# Fitting a nanobody to an archaeal Roadblock/LAMTOR2 protein

How can a binder cover greasy side chains without stranding the charges beside them? That is the difficulty on this archaeal Roadblock/LAMTOR2 domain-containing protein, where one loop sets an aspartate close to a leucine and an isoleucine, and nearby helices mix nonpolar and charged residues.

Target sequence: MTTKAELYLKALSDLEKSTGDVISTAIITHDGLIMASTKSDIMHRETFAAYGAATFKRADETIEELTGDNIDTLLYESKTKRVVTVRAGEYALLIVLTGKNVNIGMVLMNAQNTALKIKEL

Starting nanobody: QVQLVETGGGLVQPGGSLKLSCAASGSTISNYVVGWYRQAPGKQRELVATMFTDGRTYSEDSVKGRFTISRDNAKNTVYLQMNSLKPEDTAVYYCNALSLDSKPKSYWGQGTQVTVSS

Predicted complex (target, then binder):
């Protein structure tokens, strides 16, 4: 029997294979609990998920207060790293951490397509 | 800061029911995001159910309609009602409390074994 957790993990694995330079991916609840993750290091997974959800929530609140809109995609970068977070349905966010050796357009397109797949699961 | 103790696991026949309890001490459980996870032998730990801060609940599809998360603030306890149990529900069940203050931190209980066999 294929669980939803297994389907989520496959979607993340496919994203990693198609994108390149992916350091970590996770599907998380909007409150920061992990639904699926490709990383086995639980301490880094929990921190990544919790901060990722909090960051997305703050950005969403900021845009809503200023414009009345809600975000679908959040992107932020350091000198060496990139994080893309995409709304993946009512309960979930997709969060992707990459280096900068991959085209930003490819990361965005692949993450958004994967979030659509997660939304329909 | 918060200590979590799961109870209520055990051996049950397919189709049976169990109610798991996650008793919290040292802090008020309603200040945390709480989820139930399970881990079968050789499998990754997976989220089974959670209660969002806005009152909505989430349950993983394989348990949807069968498992219900709830909270009793007076007893500082979170529950997982498990109905129509199947052999594939066999796992150690863990309660997790996530603090969302300035530095997020996750707290885990020791786990309680649920075994569903005929």
């Amino acid at each position: 029997m294929t669980t939803k957790a297994e389907l989520y993990l496959k979607a993340l694995s496919d994203l990693e294979k198609s994108t390149g330079d992916v350091i970590s991916t996770a599907i998380i609840t909007h409150d920061g609990l992990i639904m699926a993750s490709t990383k086995s290091d639980i301490m880094h997974r929990e921190t990544f998920a919790a901060y990722g959800a909090a960051t997305f929530k703050r950005a969403d609140e900021t845009i809503e207060e200023l414009t009345g809109d809600n975000i679908d995609t959040l992107l932020y970068e350091s000198k060496t790293k990139r994080v893309v977070t995409v709304r993946a349905g009512e309960y979930a966010l997709l969060i992707v951490l990459t280096g900068k050796n991959v085209n930003i357009g490819m990361v965005l397109m692949n993450a958004q397509n994967t979030a659509l797949k997660i939304k329909e699961l | 800061q918060v200590q979590l103790v799961e109870t209520g696991g055990g051996l049950v026949q397919p189709g049976g029911s169990l109610k798991l309890s996650c008793a919290a001490s040292g802090s008020t459980i309603s200040n945390y995001v709480v989820g139930w996870y399970r881990q079968a032998p050789g499998k990754q730990r997976e989220l089974v159910a959670t209660m969002f801060t806005d009152g909505r609940t989430y349950s993983e599809d394989s348990v949807k309609g069968r498992f219900t998360i709830s909270r009793d603030n007076a007893k500082n306890t979170v529950y997982l009602q498990m109905n129509s149990l199947k052999p594939e529900d066999t796992a150690v069940y863990y309660c997790n409390a996530l603090s969302l203050d300035s530095k997020p931190k996750s707290y885990w209980g020791q786990g309680t074994q649920v075994t569903v066999s005929s």

All structures and binding effects here are computed, not measured. Numbering is sequential along each chain and follows no antibody scheme.

In the starting model, the binder's three variable loops, CDR1 to CDR3, gather around the target loop from H30 to I34, while its framework reaches the target's first helix. Mutations are always in the binder, and each variant is built on and compared with the best design so far.

## The aromatic face of CDR2

Problem. Binder F52 lies against target T29, H30, D31 and Y91. Is F52L expected to keep, gain or lose binding?

Solution. It is likely to lose binding. Leucine reaches only target D31, and binder T53 loses its backbone hydrogen bond to that residue. The broad ring probably spans a surface that leucine cannot.

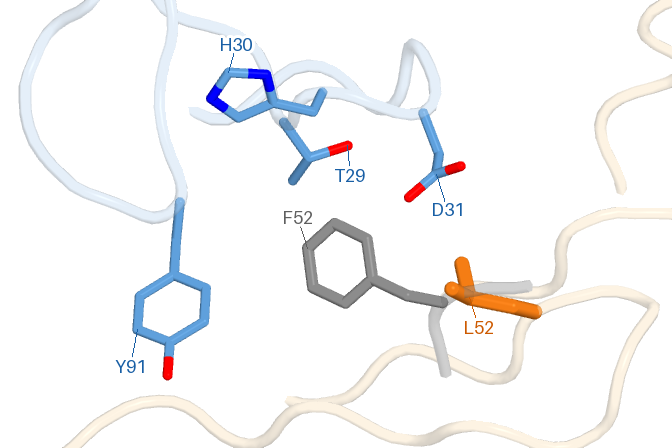
F52L beside target T29, H30, D31 and Y91, with the old side chain gray, the new one orange and the target blue. The close-ups each come from a single predicted structure, whose polar contacts are dashed; the text counts only contacts that most of the models share.

Problem. Binder R56 grazes target E90 and Y91, while Y58 rests on target M35 and Y91. How would binding shift with R56S+Y58H?

Solution. It would likely weaken sharply. No reliable docking emerges. A smaller, more polar ring may cover the methionine poorly, but the two mutations cannot be separated.

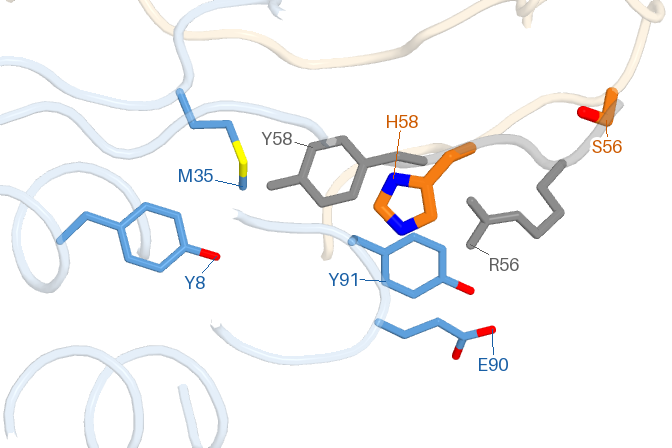
R56S+Y58H with target Y8, M35, E90 and Y91.

## CDR3 and the facing helix

Problem. L100, in CDR3, only brushes target D31. Should we expect L100A to leave binding intact or change it?

Solution. Expect a change, much for the worse. The model cannot place the binder with confidence. So faint a contact does not explain this; leucine may help shape its own loop.

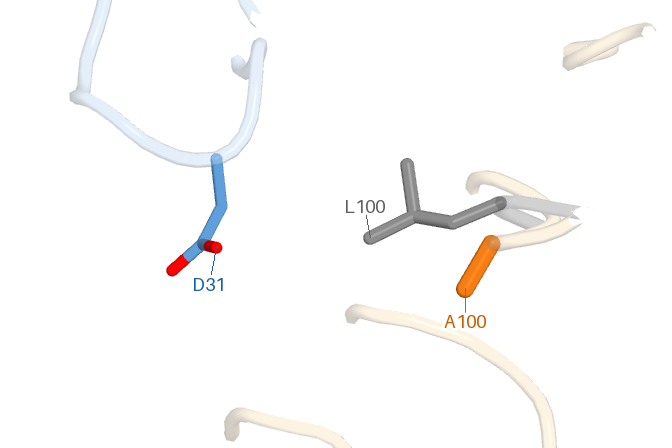
L100A near target D31.

Problem. Binder K103 makes glancing contact with Y51 on a target helix. Is K103G predicted to keep, gain or lose binding?

Solution. It is likely to lose a great deal, and its placement becomes uncertain. Glycine allows many backbone conformations, so it may loosen CDR3.

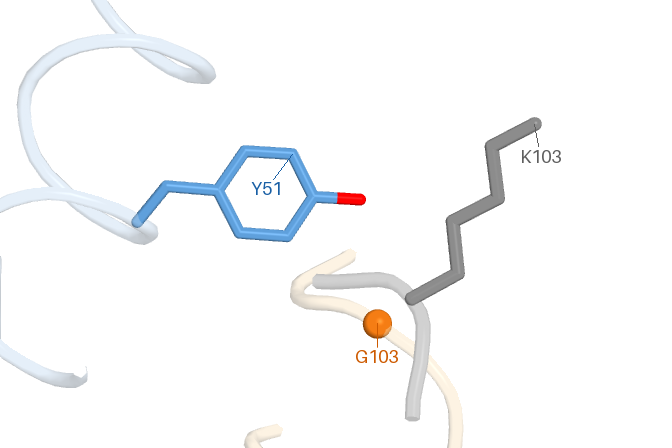
K103G overlaid on the earlier pose, near target Y51.

Problem. The backbone of binder T53 hydrogen-bonds to target D31, and P104 sits against target A50 and Y51. How would binding respond to T53R+P104F?

Solution. It would probably weaken greatly. No dependable complex appears. Both replacements are bulkier, and phenylalanine gives up proline's backbone restraint, so either could spoil the fit.

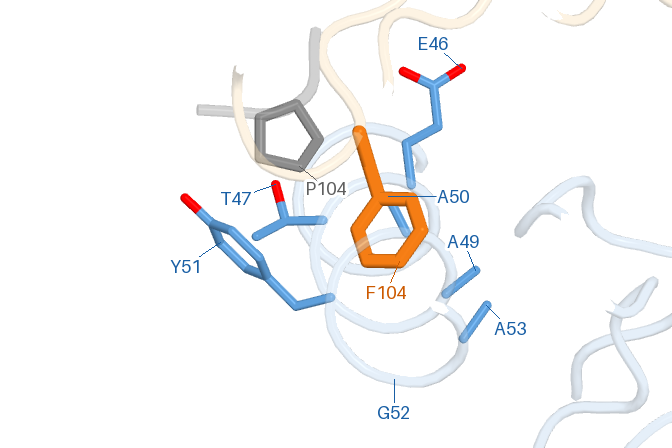
P104F overlaid on the earlier pose, beside target residues including E46, A50 and Y51.

## CDR2 and CDR3 as two sides of a grip

Problem. Binder Y58 covers target M35 and Y91. Should we expect Y58S to preserve binding or alter it?

Solution. Expect it to alter binding for the worse. The nanobody docks differently, with S58 against target S40 and H44. The tyrosine apparently helps fix the original orientation.

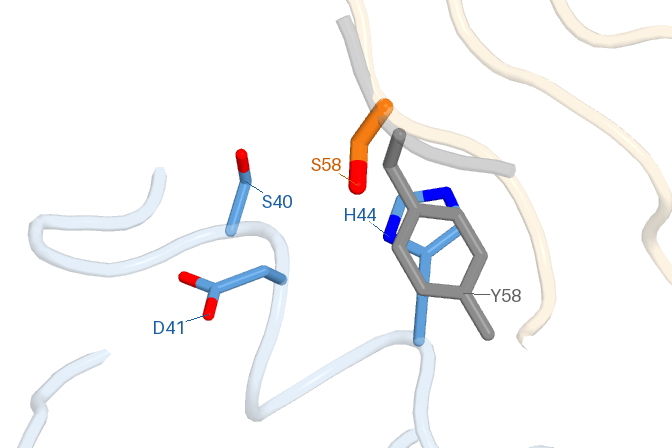
Y58S with the old binder laid onto the new pose, near target S40, D41 and H44.

Problem. Binder R56 skims target E90 and Y91, and S102 skims target Y51. Is R56E+S102A expected to keep, gain or lose binding?

Solution. A heavy loss is likely, with no trustworthy binding position. Glutamate could repel target E90, although the alanine's share is unknown.

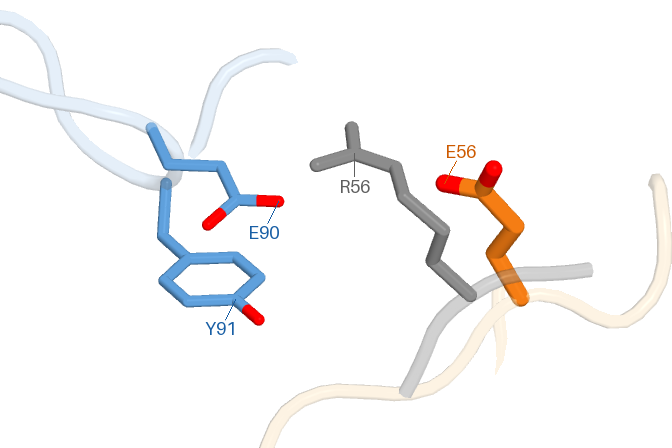
R56E overlaid on the earlier pose, near target E90 and Y91.

Problem. Binder S106 lies against target E46, while R56 sits at the edge of target E90 and Y91. How would binding shift with R56K+S106D?

Solution. It would likely become much weaker. The docking is unresolved. Lysine preserves the positive charge, whereas aspartate brings an acid up to a glutamate, making S106D the more plausible, though unproven, cause.

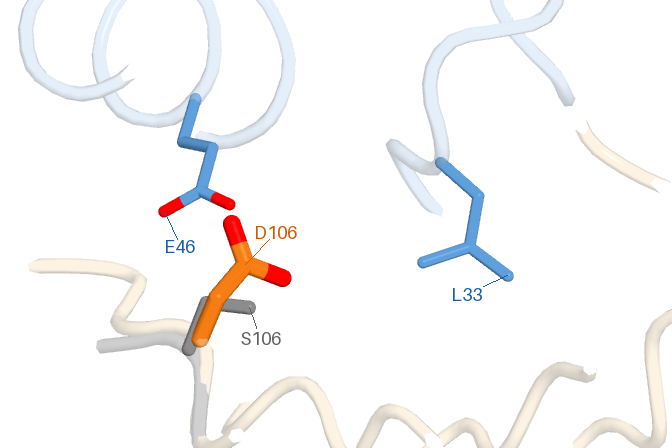
S106D overlaid on the earlier pose, near target L33 and E46.

Problem. Binder F52 covers target T29, H30, D31 and Y91, and P104 meets target A50 and Y51. Should we expect F52P+P104D to leave binding intact?

Solution. No, a severe decline is predicted. No convincing complex forms in the model. Removing the aromatic ring and putting a charge against a largely nonpolar patch may damage both sides of the grip.

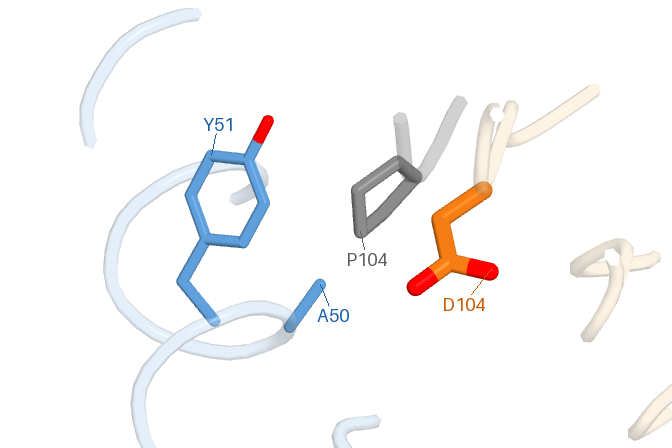
P104D overlaid on the earlier pose, beside target A50 and Y51.

## Around the target's central loop

Problem. V33, in the binder's CDR1, presses on target D31 and L33, while K105 has no lasting target contact. Is V33I+K105E expected to keep, gain or lose binding?

Solution. It is likely to lose much of its binding, and cannot be positioned reliably. Isoleucine adds one carbon, while glutamate reverses a charge near an acidic surface. This pair alone cannot tell us which matters.

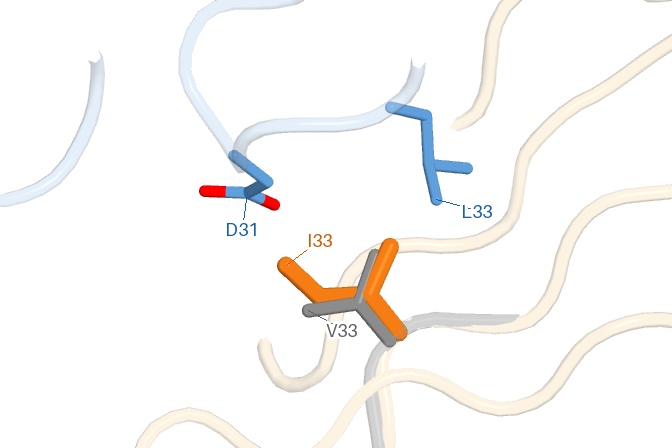
V33I overlaid on the earlier pose, beside target D31 and L33.

Problem. Binder L100 has only its light touch on target D31. How would binding shift with L100R?

Solution. It would probably strengthen, and L100R is carried forward. Arginine makes no persistent target contact, so direct interactions do not explain the gain. Since alanine fared badly here, a long side chain may support the loop, and positive charge may suit the nearby acids.

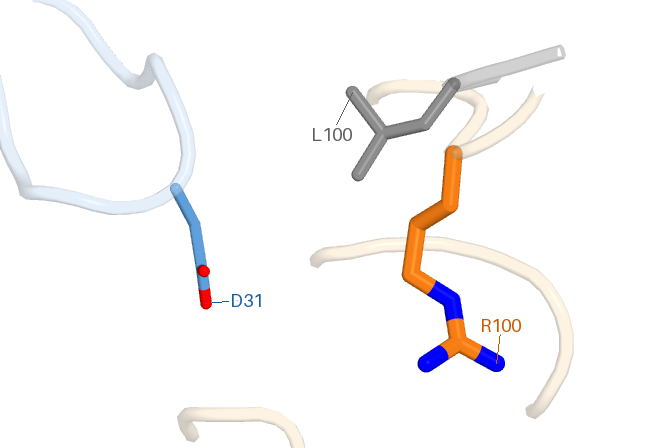
L100R near target D31.

Problem. Binder Y58 still rests on target M35 and Y91. Should we expect Y58M to preserve binding or change it?

Solution. Expect a large change for the worse. Methionine retains only target Y91. Binder F52 slips off target T29 and Y91, R56 loses a salt bridge to target E90 present in the best design so far, and R100 approaches the like-charged target K57. Together with Y58S, this suggests that tyrosine braces the surrounding interface.

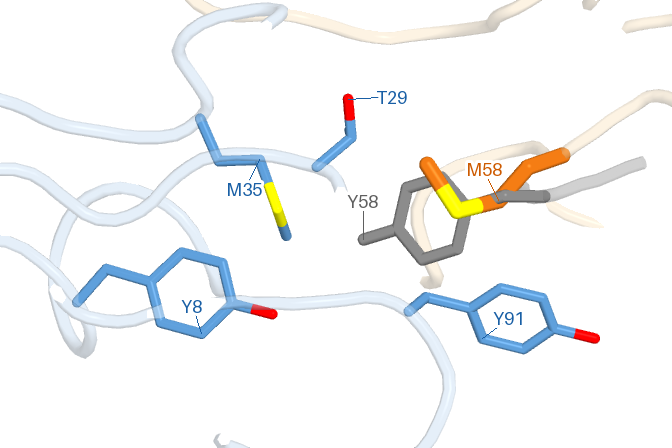
Y58M among target Y8, T29, M35 and Y91.

Problem. Binder L98 nestles against target G32, L33 and A50, and S106 against target E46. Is L98G+S106I predicted to keep, gain or lose binding?

Solution. A major loss is likely. The model finds no secure placement. Glycine may leave a hydrophobic gap, and isoleucine may crowd the glutamate without offering a hydrogen bond.

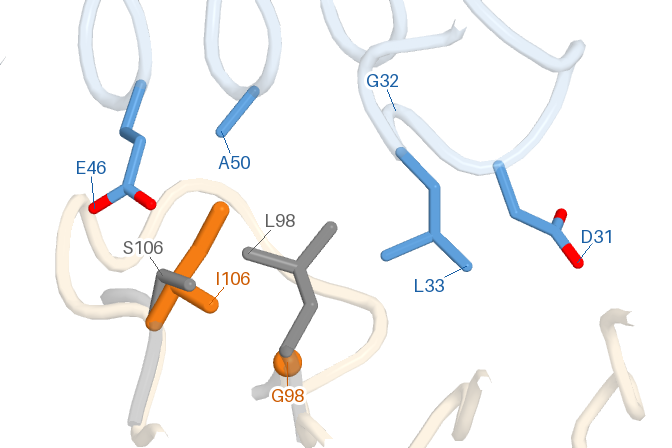
L98G+S106I overlaid on the earlier pose, with target D31, G32, L33, E46 and A50.

## CDR1 and its neighbours

Problem. Binder V34 scarcely reaches target L33. How would binding respond to V34T?

Solution. It would likely weaken substantially. Threonine keeps the same faint contact, leaving the loss unexplained at the interface. This position usually faces a nanobody's core, where a hydroxyl may be unwelcome.

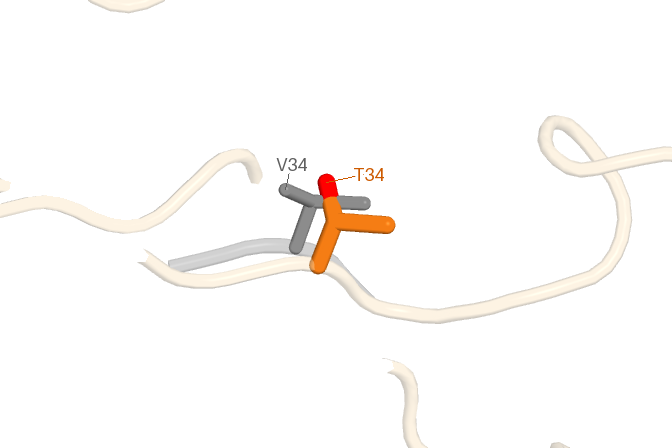
V34T, with no target residue close enough to be drawn.

Problem. Binder Y32 has no consistent target contact, and S102 brushes target Y51. Should we expect Y32W+S102P to leave binding intact or change it?

Solution. Expect a change for the better; both mutations are kept. Neither new residue steadily touches the target. Binder R56 even loses its salt bridge to target E90, and W108 its packing against target E46. Proline might stiffen CDR3 and tryptophan might support the loops, but neither is tested alone.

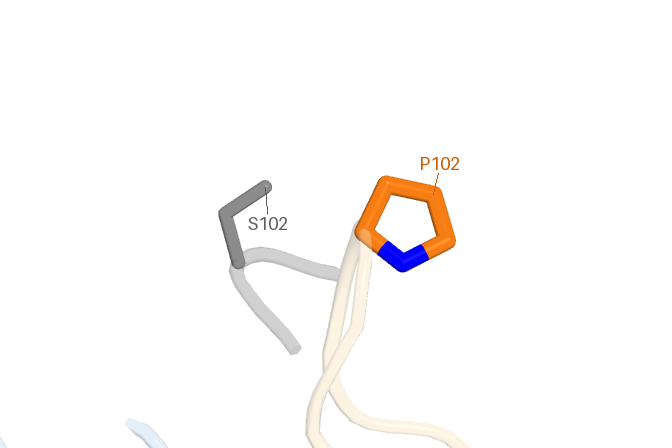
S102P with the old binder laid onto the new pose and no target residue close enough to be drawn.

Problem. Binder V33 contacts target D31 and L33, and V34 just reaches target L33. Is V33A+V34R expected to keep, gain or lose binding?

Solution. It is likely to lose binding. Both positions retain their partners, and binder T53 gains packing against target D31, so the contacts offer no explanation. As with V34T, a polar replacement may disturb the binder's interior, or alanine may simply fill less space.

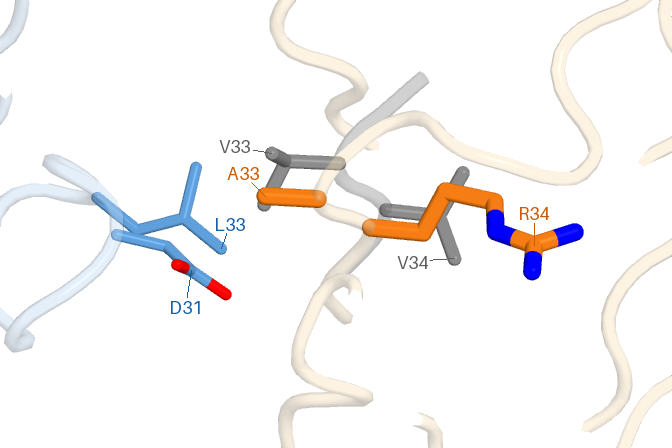
V33A+V34R near target D31 and L33.

Problem. Binder V33 meets target D31 and L33, while L98 now meets target L33 and A50. How would binding shift with V33R+L98Y?

Solution. It would probably fall steeply. No credible docking remains. Arginine could in principle pair with the aspartate, but two larger side chains may overcrowd target L33.

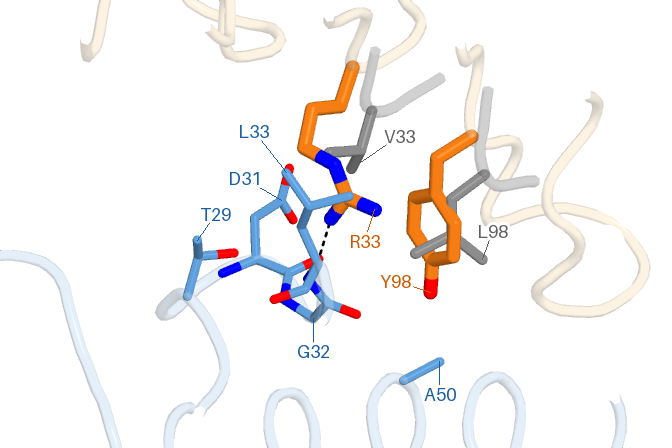
V33R+L98Y among target T29, D31, G32, L33 and A50.

Problem. Binder T53 bonds through its backbone to target D31, and P104 leans on target A50 and Y51. Should we expect T53H+P104M to preserve binding?

Solution. No, it is predicted to be far worse, with the binder's position undetermined. Every variant replacing P104 has fared this way, hinting that its compact, rigid ring matters, but each carries a second mutation.

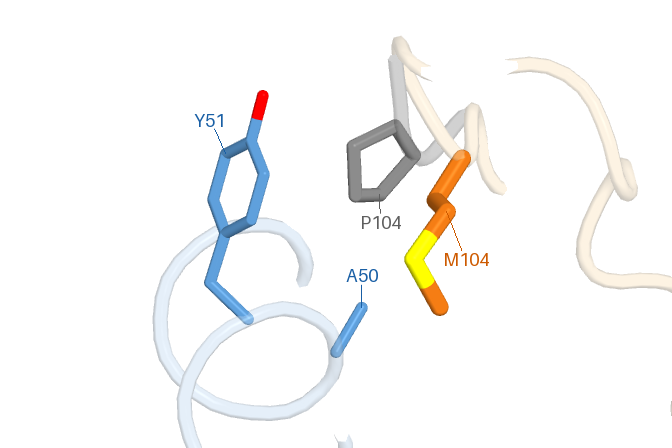
P104M overlaid on the earlier pose, beside target A50 and Y51.

Problem. Binder V33 lies against target D31 and L33, and T57 lightly touches target Y91. Is V33I+T57Q expected to keep, gain or lose binding?

Solution. It is likely to gain binding, and both mutations are kept. Each position retains its partners. Binder T53 adds a hydrogen bond to target D31, and R56 gains one to the backbone of target E90, suggesting that CDR2 seats better. Neither mutation can claim sole credit. The result casts suspicion on K105E in the earlier V33I variant, although the background has changed.

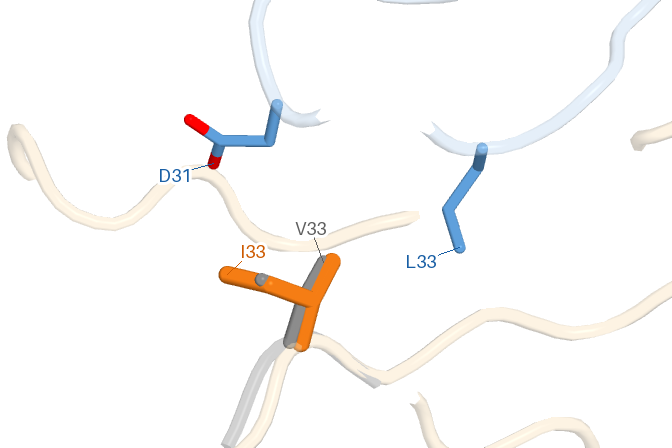
V33I beside target D31 and L33.

## What the target asks of a binder

The best design overall carries Y32W+V33I+T57Q+L100R+S102P. Its interface is modelled with confidence, and its predicted binding is far better than that of the start.

Final nanobody: QVQLVETGGGLVQPGGSLKLSCAASGSTISNWIVGWYRQAPGKQRELVATMFTDGRQYSEDSVKGRFTISRDNAKNTVYLQMNSLKPEDTAVYYCNALSRDPKPKSYWGQGTQVTVSS

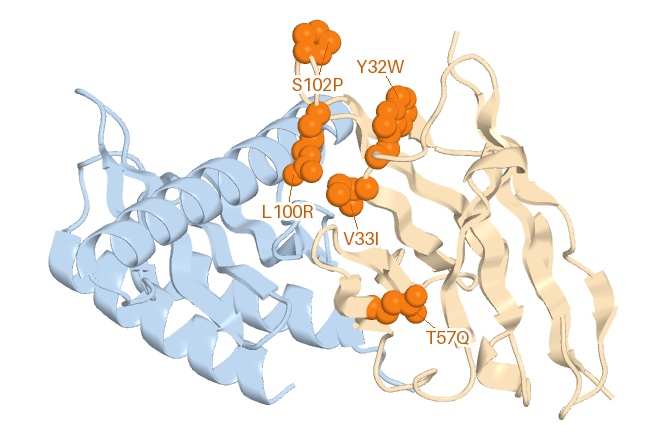
The final complex, with the target pale blue, the binder pale orange and side chains that differ from the start as orange spheres.

The predictions favor aromatic residues at binder positions 52 and 58, covering target T29, H30, D31, M35 and Y91. Around target L33 they favor medium-sized aliphatic residues, the binder's I33 and L98, with P104 against target A50 and Y51.

Polar contacts complete the preferred model. Binder T53 bonds to target D31, R56 to the backbone of target E90, and W108 to target E46, beside the small S106. In the framework, whose contacts are not tested by mutation, Y37 bonds to the backbone of target I34, K43 pairs with target E6, and E60 and D61 pair with target K4.

The predictions also favor V34, R100 and K103 in the binder, and W32 with P102, despite little direct contact. They argue against shrinking the two CDR2 aromatics, putting glycine into CDR3 or making binder position 34 polar. Less certainly, because the evidence comes from paired mutations, they discourage crowding target L33, replacing binder P104, and placing acids near target E46 or E90.